The target is a bacterial tetratricopeptide repeat protein.

Target sequence: MERQDLVLLMEAGYVYMGMGRFDEAREVFEGISVLSPASEIPLVALGTVFFATKQFERAVAFYKKALALKGDSSFARAYLGEALLFKGKKSEGIKELEKASLLDPSGTAGEFARSLMEAVKNGFVPPTKESHA

Starting binder sequence: MSEERKADLPSGINLWFYLSVYPGSSAMDAIASFAEDHGPEEALEVVRETLDELPDDATLDEIAEAIVEALEEAQR

Co-folded model of the target and the binder:
């Protein structure tokens, strides 16, 4: 499979995410992770699927797997920080968002991290309705 | 060592993350709505063609606006 085909599959996965078709998005990203096992990118995407379905522990696990492949991944750091906030781990979440901001001072992941830290500073409290017992 | 990460997934992934998670991402809503009616493959074709027509220095906001316009034109 050519690299352009992997890019198209990632894009299809994001379209499925936007449609709310999370099982299909997960299947696409899982397939890409098998085809490109050294890439952290599909692991980050899998984390976002689990985050969107409120499975924050699983989201954290996937973001950490992505960081094991690429420790300076600003996307993995930003989304790990977000998931930690939603798990009620505010201090740990902010720490990861700060790292993402430093890793990506002018890009999308850094901007996302800074926006989320600003929201928390202004009183945003993530909902704590994780179905964990 | 592998160079897979440098060659496998290009910078366009930043755009899709931005569109899917950033506040004010009406472009992703438009993409998803178009995909519901025409299928995800046709939605991606419109997006890809739009990106090909934009200058390399287009901002994320300019890209998002162009995508919305292109999808509206494709529906007529």
């Amino acid at each position: 499979m050519e690299r352009q085909d992997l890019v198209l599959l990632m894009e299809a996965g994001y379209v499925y995410m936007g449609m709310g078709r999370f099982d299909e998005a997960r299947e696409v990203f899982e397939g890409i992770s098998v085809l490109s096992p050294a890439s952290e990118i599909p692991l980050v995407a899998l984390g976002t699927v689990f985050f969107a379905t409120k499975q924050f522990e699983r989201a954290v696990a996937f973001y950490k797997k992505a960081l094991a492949l690429k420790g300076d991944s600003s996307f993995a750091r930003a989304y790990l920080g977000e998931a930690l906030l939603f798990k009620g781990k505010k201090s740990e979440g902010i720490k990861e968002l700060e790292k993402a901001s430093l890793l990506d001072p002018s890009g999308t992941a850094g901007e996302f991290a800074r926006s989320l830290m600003e929201a928390v500073k202004n009183g945003f409290v993530p909902p704590t309705k994780e179905s964990h017992a | 060592m592998s160079e897979e990460r440098k060659a496998d997934l290009p910078s366009g992934i930043n755009l899709w993350f931005y569109l899917s998670v950033y506040p004010g991402s009406s472009a992703m809503d438009a993409i998803a709505s178009f995909a519901e009616d025409h299928g995800p493959e046709e939605a991606l074709e419109v997006v890809r063609e739009t990106l090909d027509e934009l200058p390399d220095d287009a901002t994320l906001d300019e890209i998002a606006e162009a995508i919305v316009e292109a999808l509206e034109e494709a529906q007529r």

All structures and outcomes here were computed rather than measured, and each change in binding reflects how a structure prediction model scored that variant's interface.

P10Y, in the binder's first helix, left the score about level with the starting design. Neither sequence could be placed on the target with confidence, so there were no reliable contacts to compare. The start remained the working design.

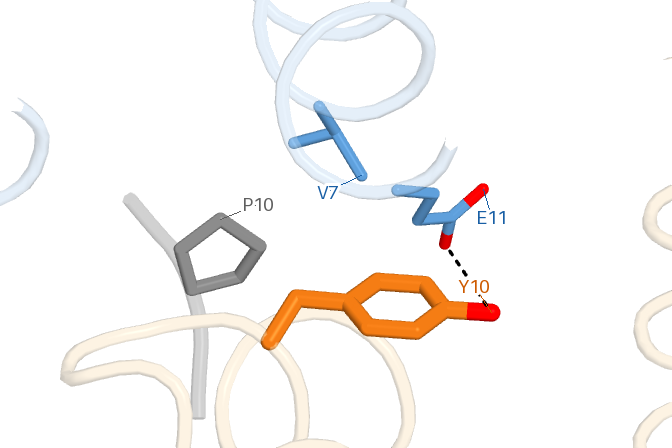
P10Y near target Val7 and Glu11, with the old binder laid onto the new pose, the old side chain in gray, the new one in orange and target residues in blue. These views use one predicted model apiece and draw its polar contacts as dashes; the text follows the consensus of the predictions, so the two can differ.

L44F was inferior by the score. It put a larger, aromatic side chain into helix 3, but the binding mode stayed uncertain, leaving no contacts to explain the decline.

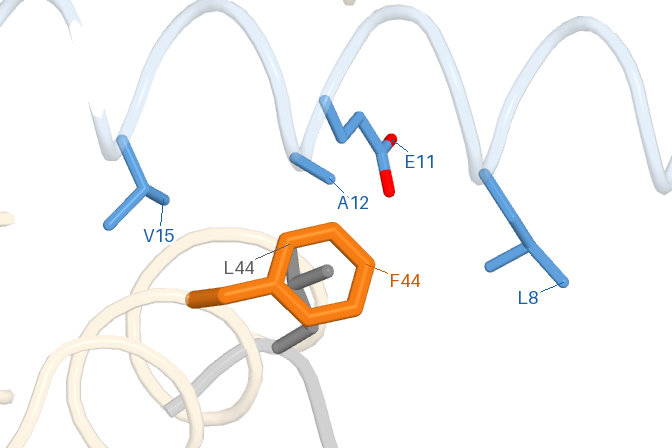
L44F with target Leu8, Glu11, Ala12 and Val15.

W16E/F17V was predicted to destabilize the complex. Two aromatic residues in helix 1 gave way to an acid and a small branched residue. The loss of nonpolar surface may have mattered, though the pose was still unresolved.

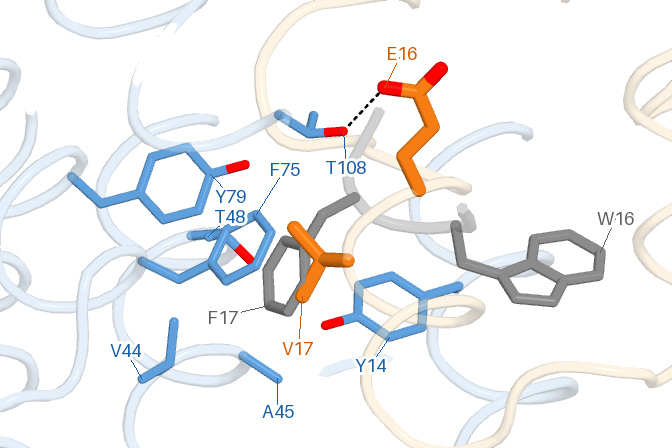
W16E/F17V with target residues including Tyr14, Val44, Phe75 and Tyr79.

R5L/P40K also proved inferior by the score. It removed a positive charge from helix 1 and added one to helix 3, and without a dependable pose neither substitution could be singled out.

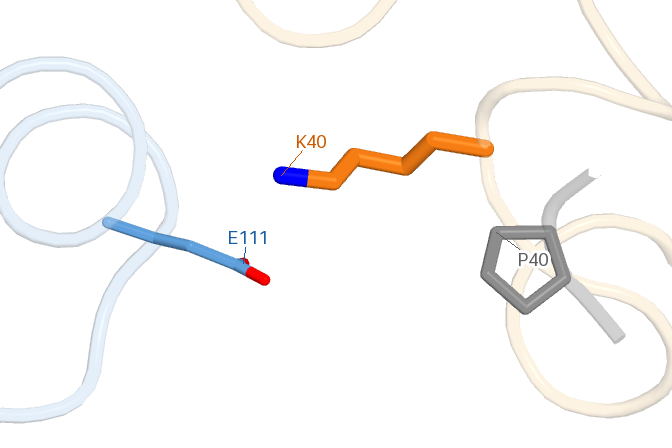
P40K near target Glu111, with the old binder laid onto the new pose.

With R5M/I31L, the complex was again predicted to be less stable. Both new side chains, in helices 1 and 2, were nonpolar, but the binder still had no well-defined place on the target.

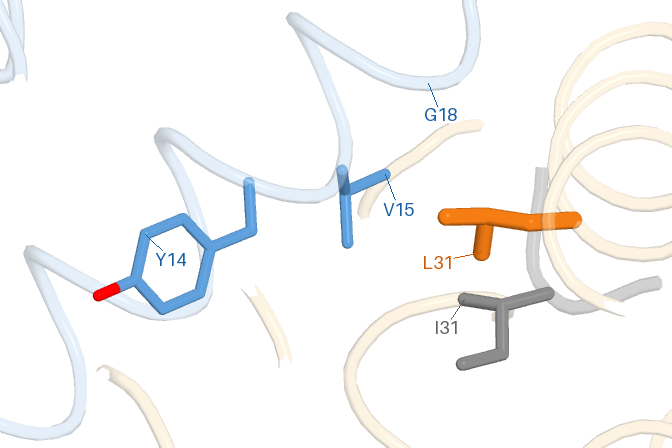
I31L with target Tyr14, Val15 and Gly18.

Y22M/A35P made little difference to the score. Replacing a loop tyrosine and putting proline into helix 2 left the pose unsettled, and the start stayed the working design.

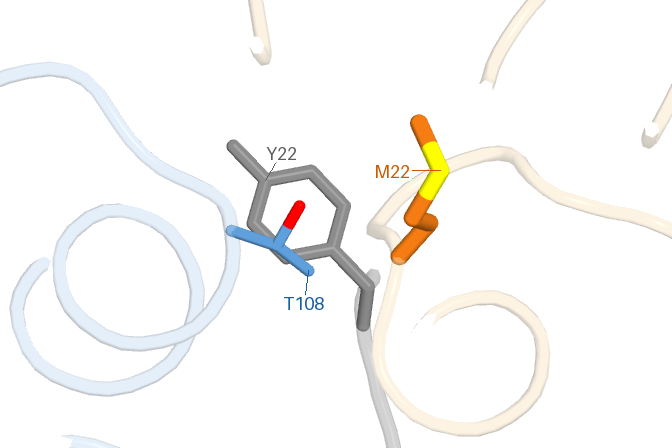
Y22M near target Thr108, with the old binder laid onto the new pose.

I13Q was predicted to stabilize the complex greatly. The binder now took up a confident pose, with Gln13 of helix 1 lying against target Ile41 and Phe75. Glutamine can pack through its methylene groups while leaving its polar tip near water, and it may have fitted this spot better than branched isoleucine. With no reliable earlier pose to compare, that remained an inference. This variant became the working design.

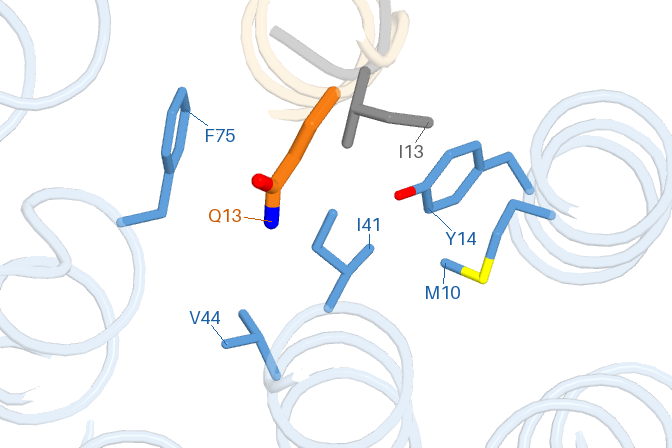
I13Q with target Met10, Tyr14, Ile41, Val44 and Phe75.

P10D/W16R was far inferior by the score, and the pose became uncertain again. Binder Pro10 had only grazed target Arg3, whereas Trp16 had rested against target Glu11, Tyr14 and Val15. Exchanging that broad ring for a flexible, charged side chain was the likelier cause, although both substitutions arrived together.

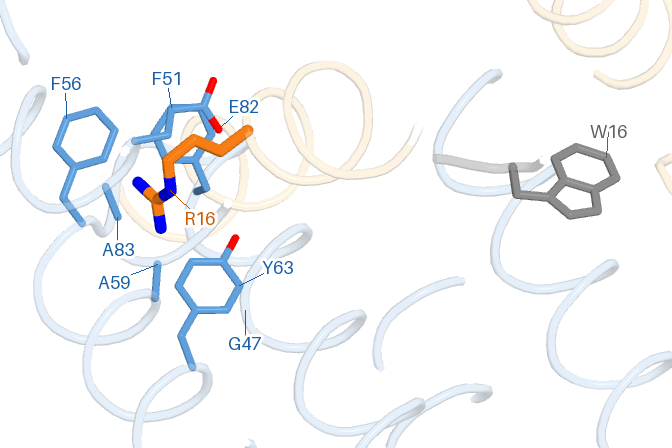
W16R with target residues including Phe51, Phe56, Tyr63 and Glu82, with the variant laid onto the earlier design's pose.

E3L/R48Y was predicted to destabilize the complex severely. In helix 3, binder Arg48 had packed against target Leu8 and formed a salt bridge with Glu11. Tyrosine touched both and hydrogen bonded to Glu11, but could not pair with its charge. In helix 1, binder Glu3 had made a backbone hydrogen bond with target Ser106, while Leu3 merely brushed target Gln4. Binder Glu4 also lost its hydrogen bond to target Thr108, so damage at either site could have been responsible.

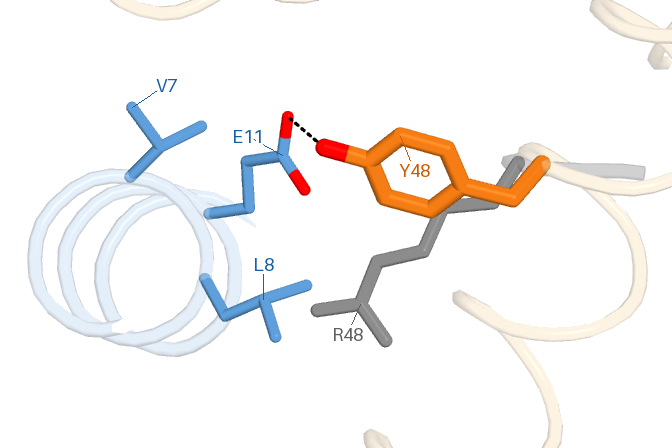
R48Y with target Val7, Leu8 and Glu11.

M28K alone was far inferior by the score and left no trustworthy pose. Binder Met28, in helix 2, had lain against target Gly18. Having no side chain, glycine lets a neighbor come close to the helix backbone, a setting that probably suited a nonpolar methionine better than a charge that needs water.

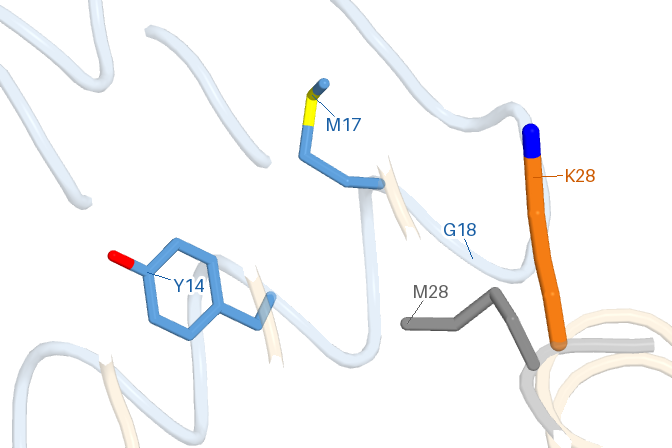
M28K with target Tyr14, Met17 and Gly18.

P10D/L44I was superior by the score and became the working design. The pose shifted, and where binder Leu44 had touched only target Glu11, Ile44 packed against Leu8, Glu11, Ala12 and Val15. Asp10 gained contact with target Ile41 but sat near the like charge of Glu40, and binder Glu4 lost its hydrogen bond to target Thr108. The broader packing at position 44 plausibly outweighed these costs, though neither substitution was tested alone. Since Asp10 was tolerated here, W16R looked more responsible for the earlier P10D/W16R result.

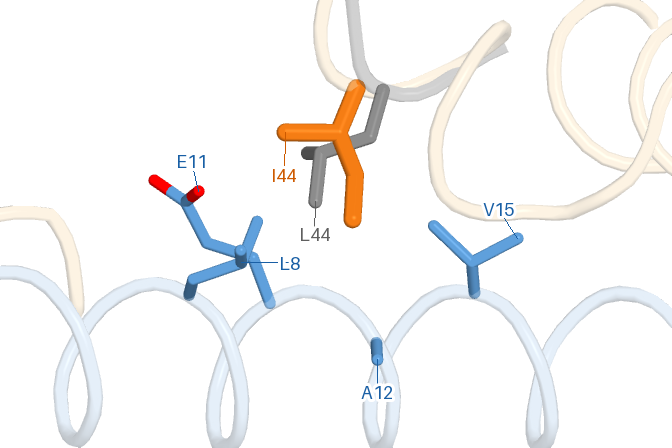
L44I with target Leu8, Glu11, Ala12 and Val15.

R5L/V21I was predicted to stabilize the complex further and was carried forward into the working design. Binder Arg5 had made no lasting contact, whereas Leu5 packed against target Arg3 and Leu6. Nearby, binder Met1 reached target Ser39 and binder Glu4 reached Arg3. Ile21 gave up the contact Val21 had made with target Phe112, and binder Asp10 and Phe17 lost target Ile41 and Ala109, respectively. Closer packing at the start of helix 1 may explain the gain. However, both earlier pairs that made position 5 nonpolar had been inferior, so any benefit probably depended on an established pose or on the accompanying substitution.

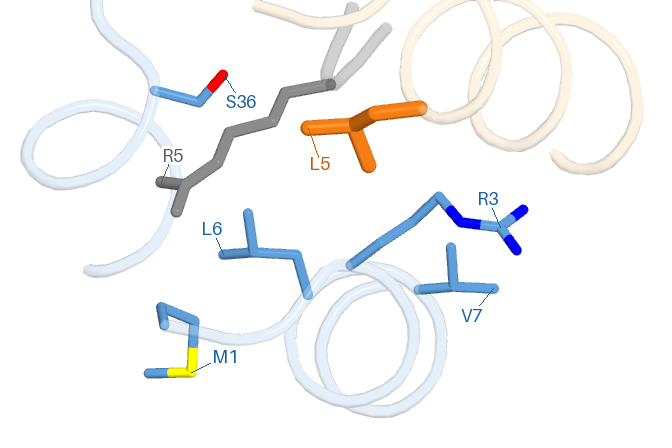
R5L with target Met1, Arg3, Leu6, Val7 and Ser36.

For L9W/L60I, the prediction was a much less stable complex. Binder Leu9 had touched target Met10, and tryptophan added Val7 and Ile41. Yet binder Met1, Glu4 and Leu5 lost their contacts with target Ser39, Arg3 and Leu6, respectively, as though the large ring had pushed the start of helix 1 away. In helix 4, Ile60 lost the faint contact Leu60 had with target Thr108, so the two effects could not be separated. Binder Ile21 touched target Phe112, but the variant was dropped.

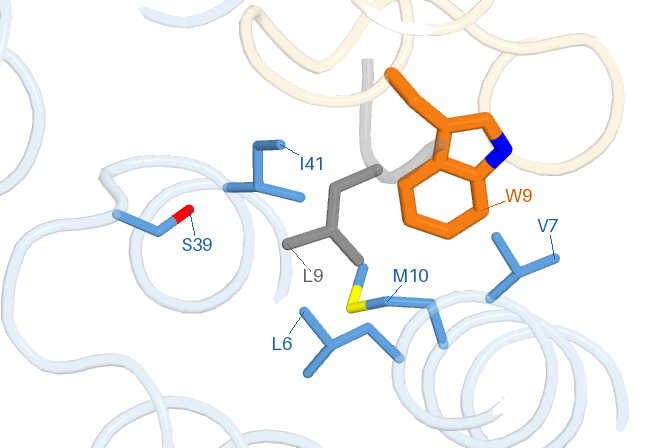
L9W with target Leu6, Val7, Met10, Ser39 and Ile41.

Q13Y/W16F came out far inferior by the score. Binder Tyr13 kept glutamine's contacts with target Ile41 and Phe75 and added Val44, while Phe16 touched the same residues as tryptophan. Binder Asp8 gained packing against target Arg3, but binder Asn14 lost its hydrogen bond to target Thr108. That bond may have mattered, although the contacts did not reveal which substitution did the harm.

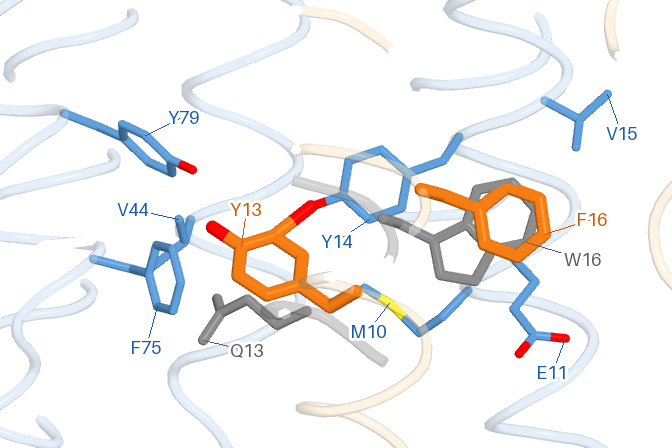
Q13Y/W16F with target residues including Glu11, Tyr14, Val15, Val44 and Phe75.

K6E/R48K was essentially neutral by the score, and the working design stayed as it was. Binder Lys48 preserved the salt bridge with target Glu11, suggesting that either basic residue could serve. At binder position 6, lysine had sat near target Lys70, while glutamate hydrogen bonded to Ser39 but approached Glu40, trading one like-charge pairing for another. Binder Asp10 was no longer close to target Glu40, and Leu9 added contact with target Val7, without a net benefit.

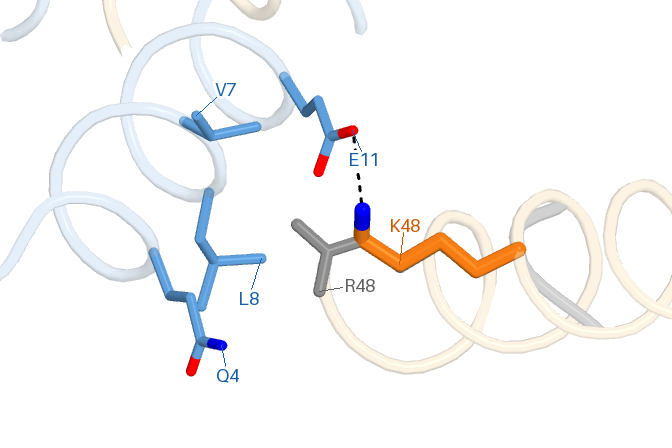
R48K with target Gln4, Val7, Leu8 and Glu11.

W16F by itself was predicted to destabilize the complex sharply. Phenylalanine still met target Glu11, Tyr14 and Val15, but the surrounding contacts rearranged. Binder Gln13 exchanged target Phe75 for Tyr14, Glu4 lost target Arg3, and Ile21 touched target Phe112. The larger ring of tryptophan may have filled the site more fully and held helix 1 in position. This substitution could thus account for the Q13Y/W16F result, leaving the effect of Tyr13 unknown.

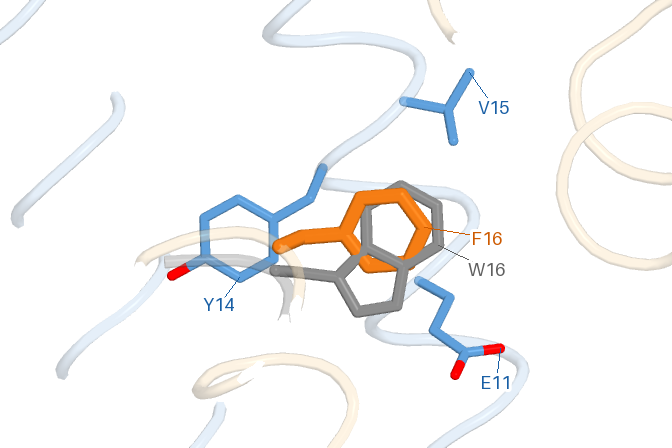
W16F with target Glu11, Tyr14 and Val15.

M1Y/N14L was far inferior by the score. Binder Leu14 kept asparagine's packing against target Phe75 but, lacking an amide, could not hydrogen bond to Thr108. Binder Phe17 lost target Thr108 and Phe112 while gaining Tyr14. At the binder's N-terminus, Met1 had packed against target Ser39, whereas tyrosine only skimmed Arg3. A new salt bridge from binder Lys6 to target Glu40 did not compensate. Asn14 may have anchored this part of helix 1, though M1Y could have contributed to the decline.

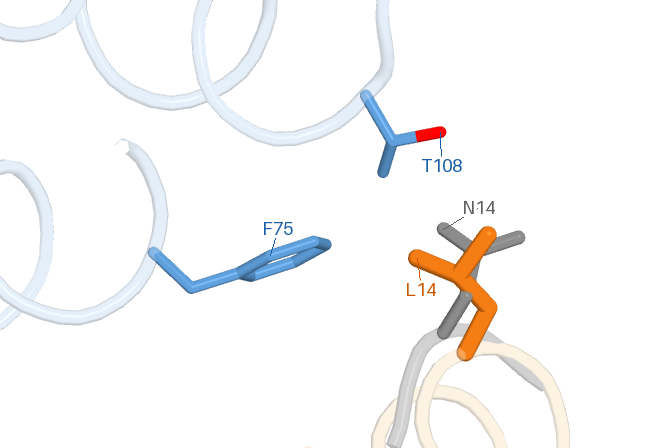
N14L with target Phe75 and Thr108.

E36N left the predicted stability about unchanged and was not kept. In helix 2, binder Glu36 had packed against target Met19, which the shorter asparagine hardly reached, and binder Tyr18 lost contact with target Thr108. Both contacts appeared to contribute little.

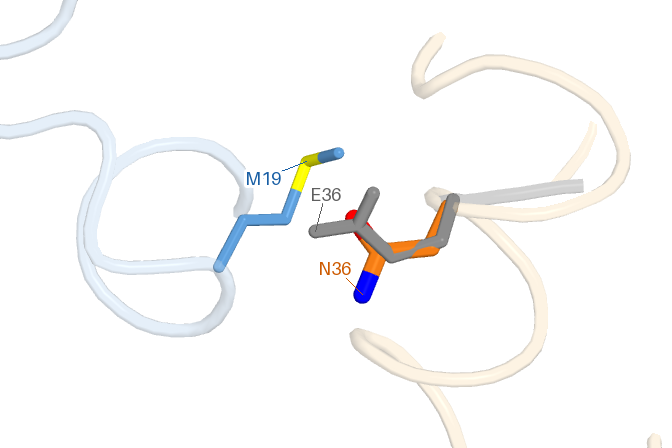
E36N with target Met19.

The best design overall carried R5L/P10D/I13Q/V21I/L44I. It was far superior to the start by the score, and its interface was predicted with confidence.

Final binder sequence: MSEELKADLDSGQNLWFYLSIYPGSSAMDAIASFAEDHGPEEAIEVVRETLDELPDDATLDEIAEAIVEALEEAQR

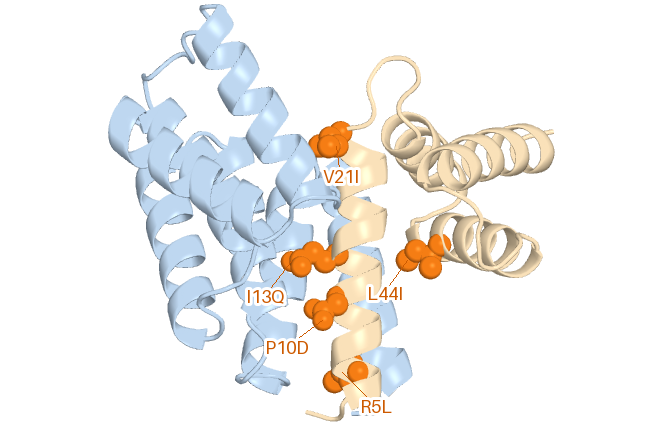
The whole final complex, with the target in pale blue, the binder in pale orange and the side chains that differ from the start as orange spheres.

The predictions favored a binder whose first helix carried much of the interface. Single substitutions gave the clearest evidence: glutamine over isoleucine at binder position 13, against target Ile41 and Phe75; tryptophan at 16, against target Glu11, Tyr14 and Val15; and, in helix 2, methionine over lysine at 28, against target Gly18.

With less certainty, since the evidence came from paired substitutions, they favored leucine at binder position 5 beside target Arg3 and Leu6, asparagine at 14 to hydrogen bond with target Thr108, and an aromatic ring at 17 against target Phe75, Tyr79 and Phe112. In helix 3 they favored isoleucine at 44 to cover target Leu8, Ala12 and Val15, and a positive charge at 48 to pair with target Glu11. Binder positions 6 and 36 appeared more tolerant.

The predictions argued against a smaller or charged residue at binder position 16, a positive charge at 28, and possibly aromatic bulk at 9 or 44. Extra contacts from one large side chain were no assurance of a better predicted complex when its neighbors lost theirs.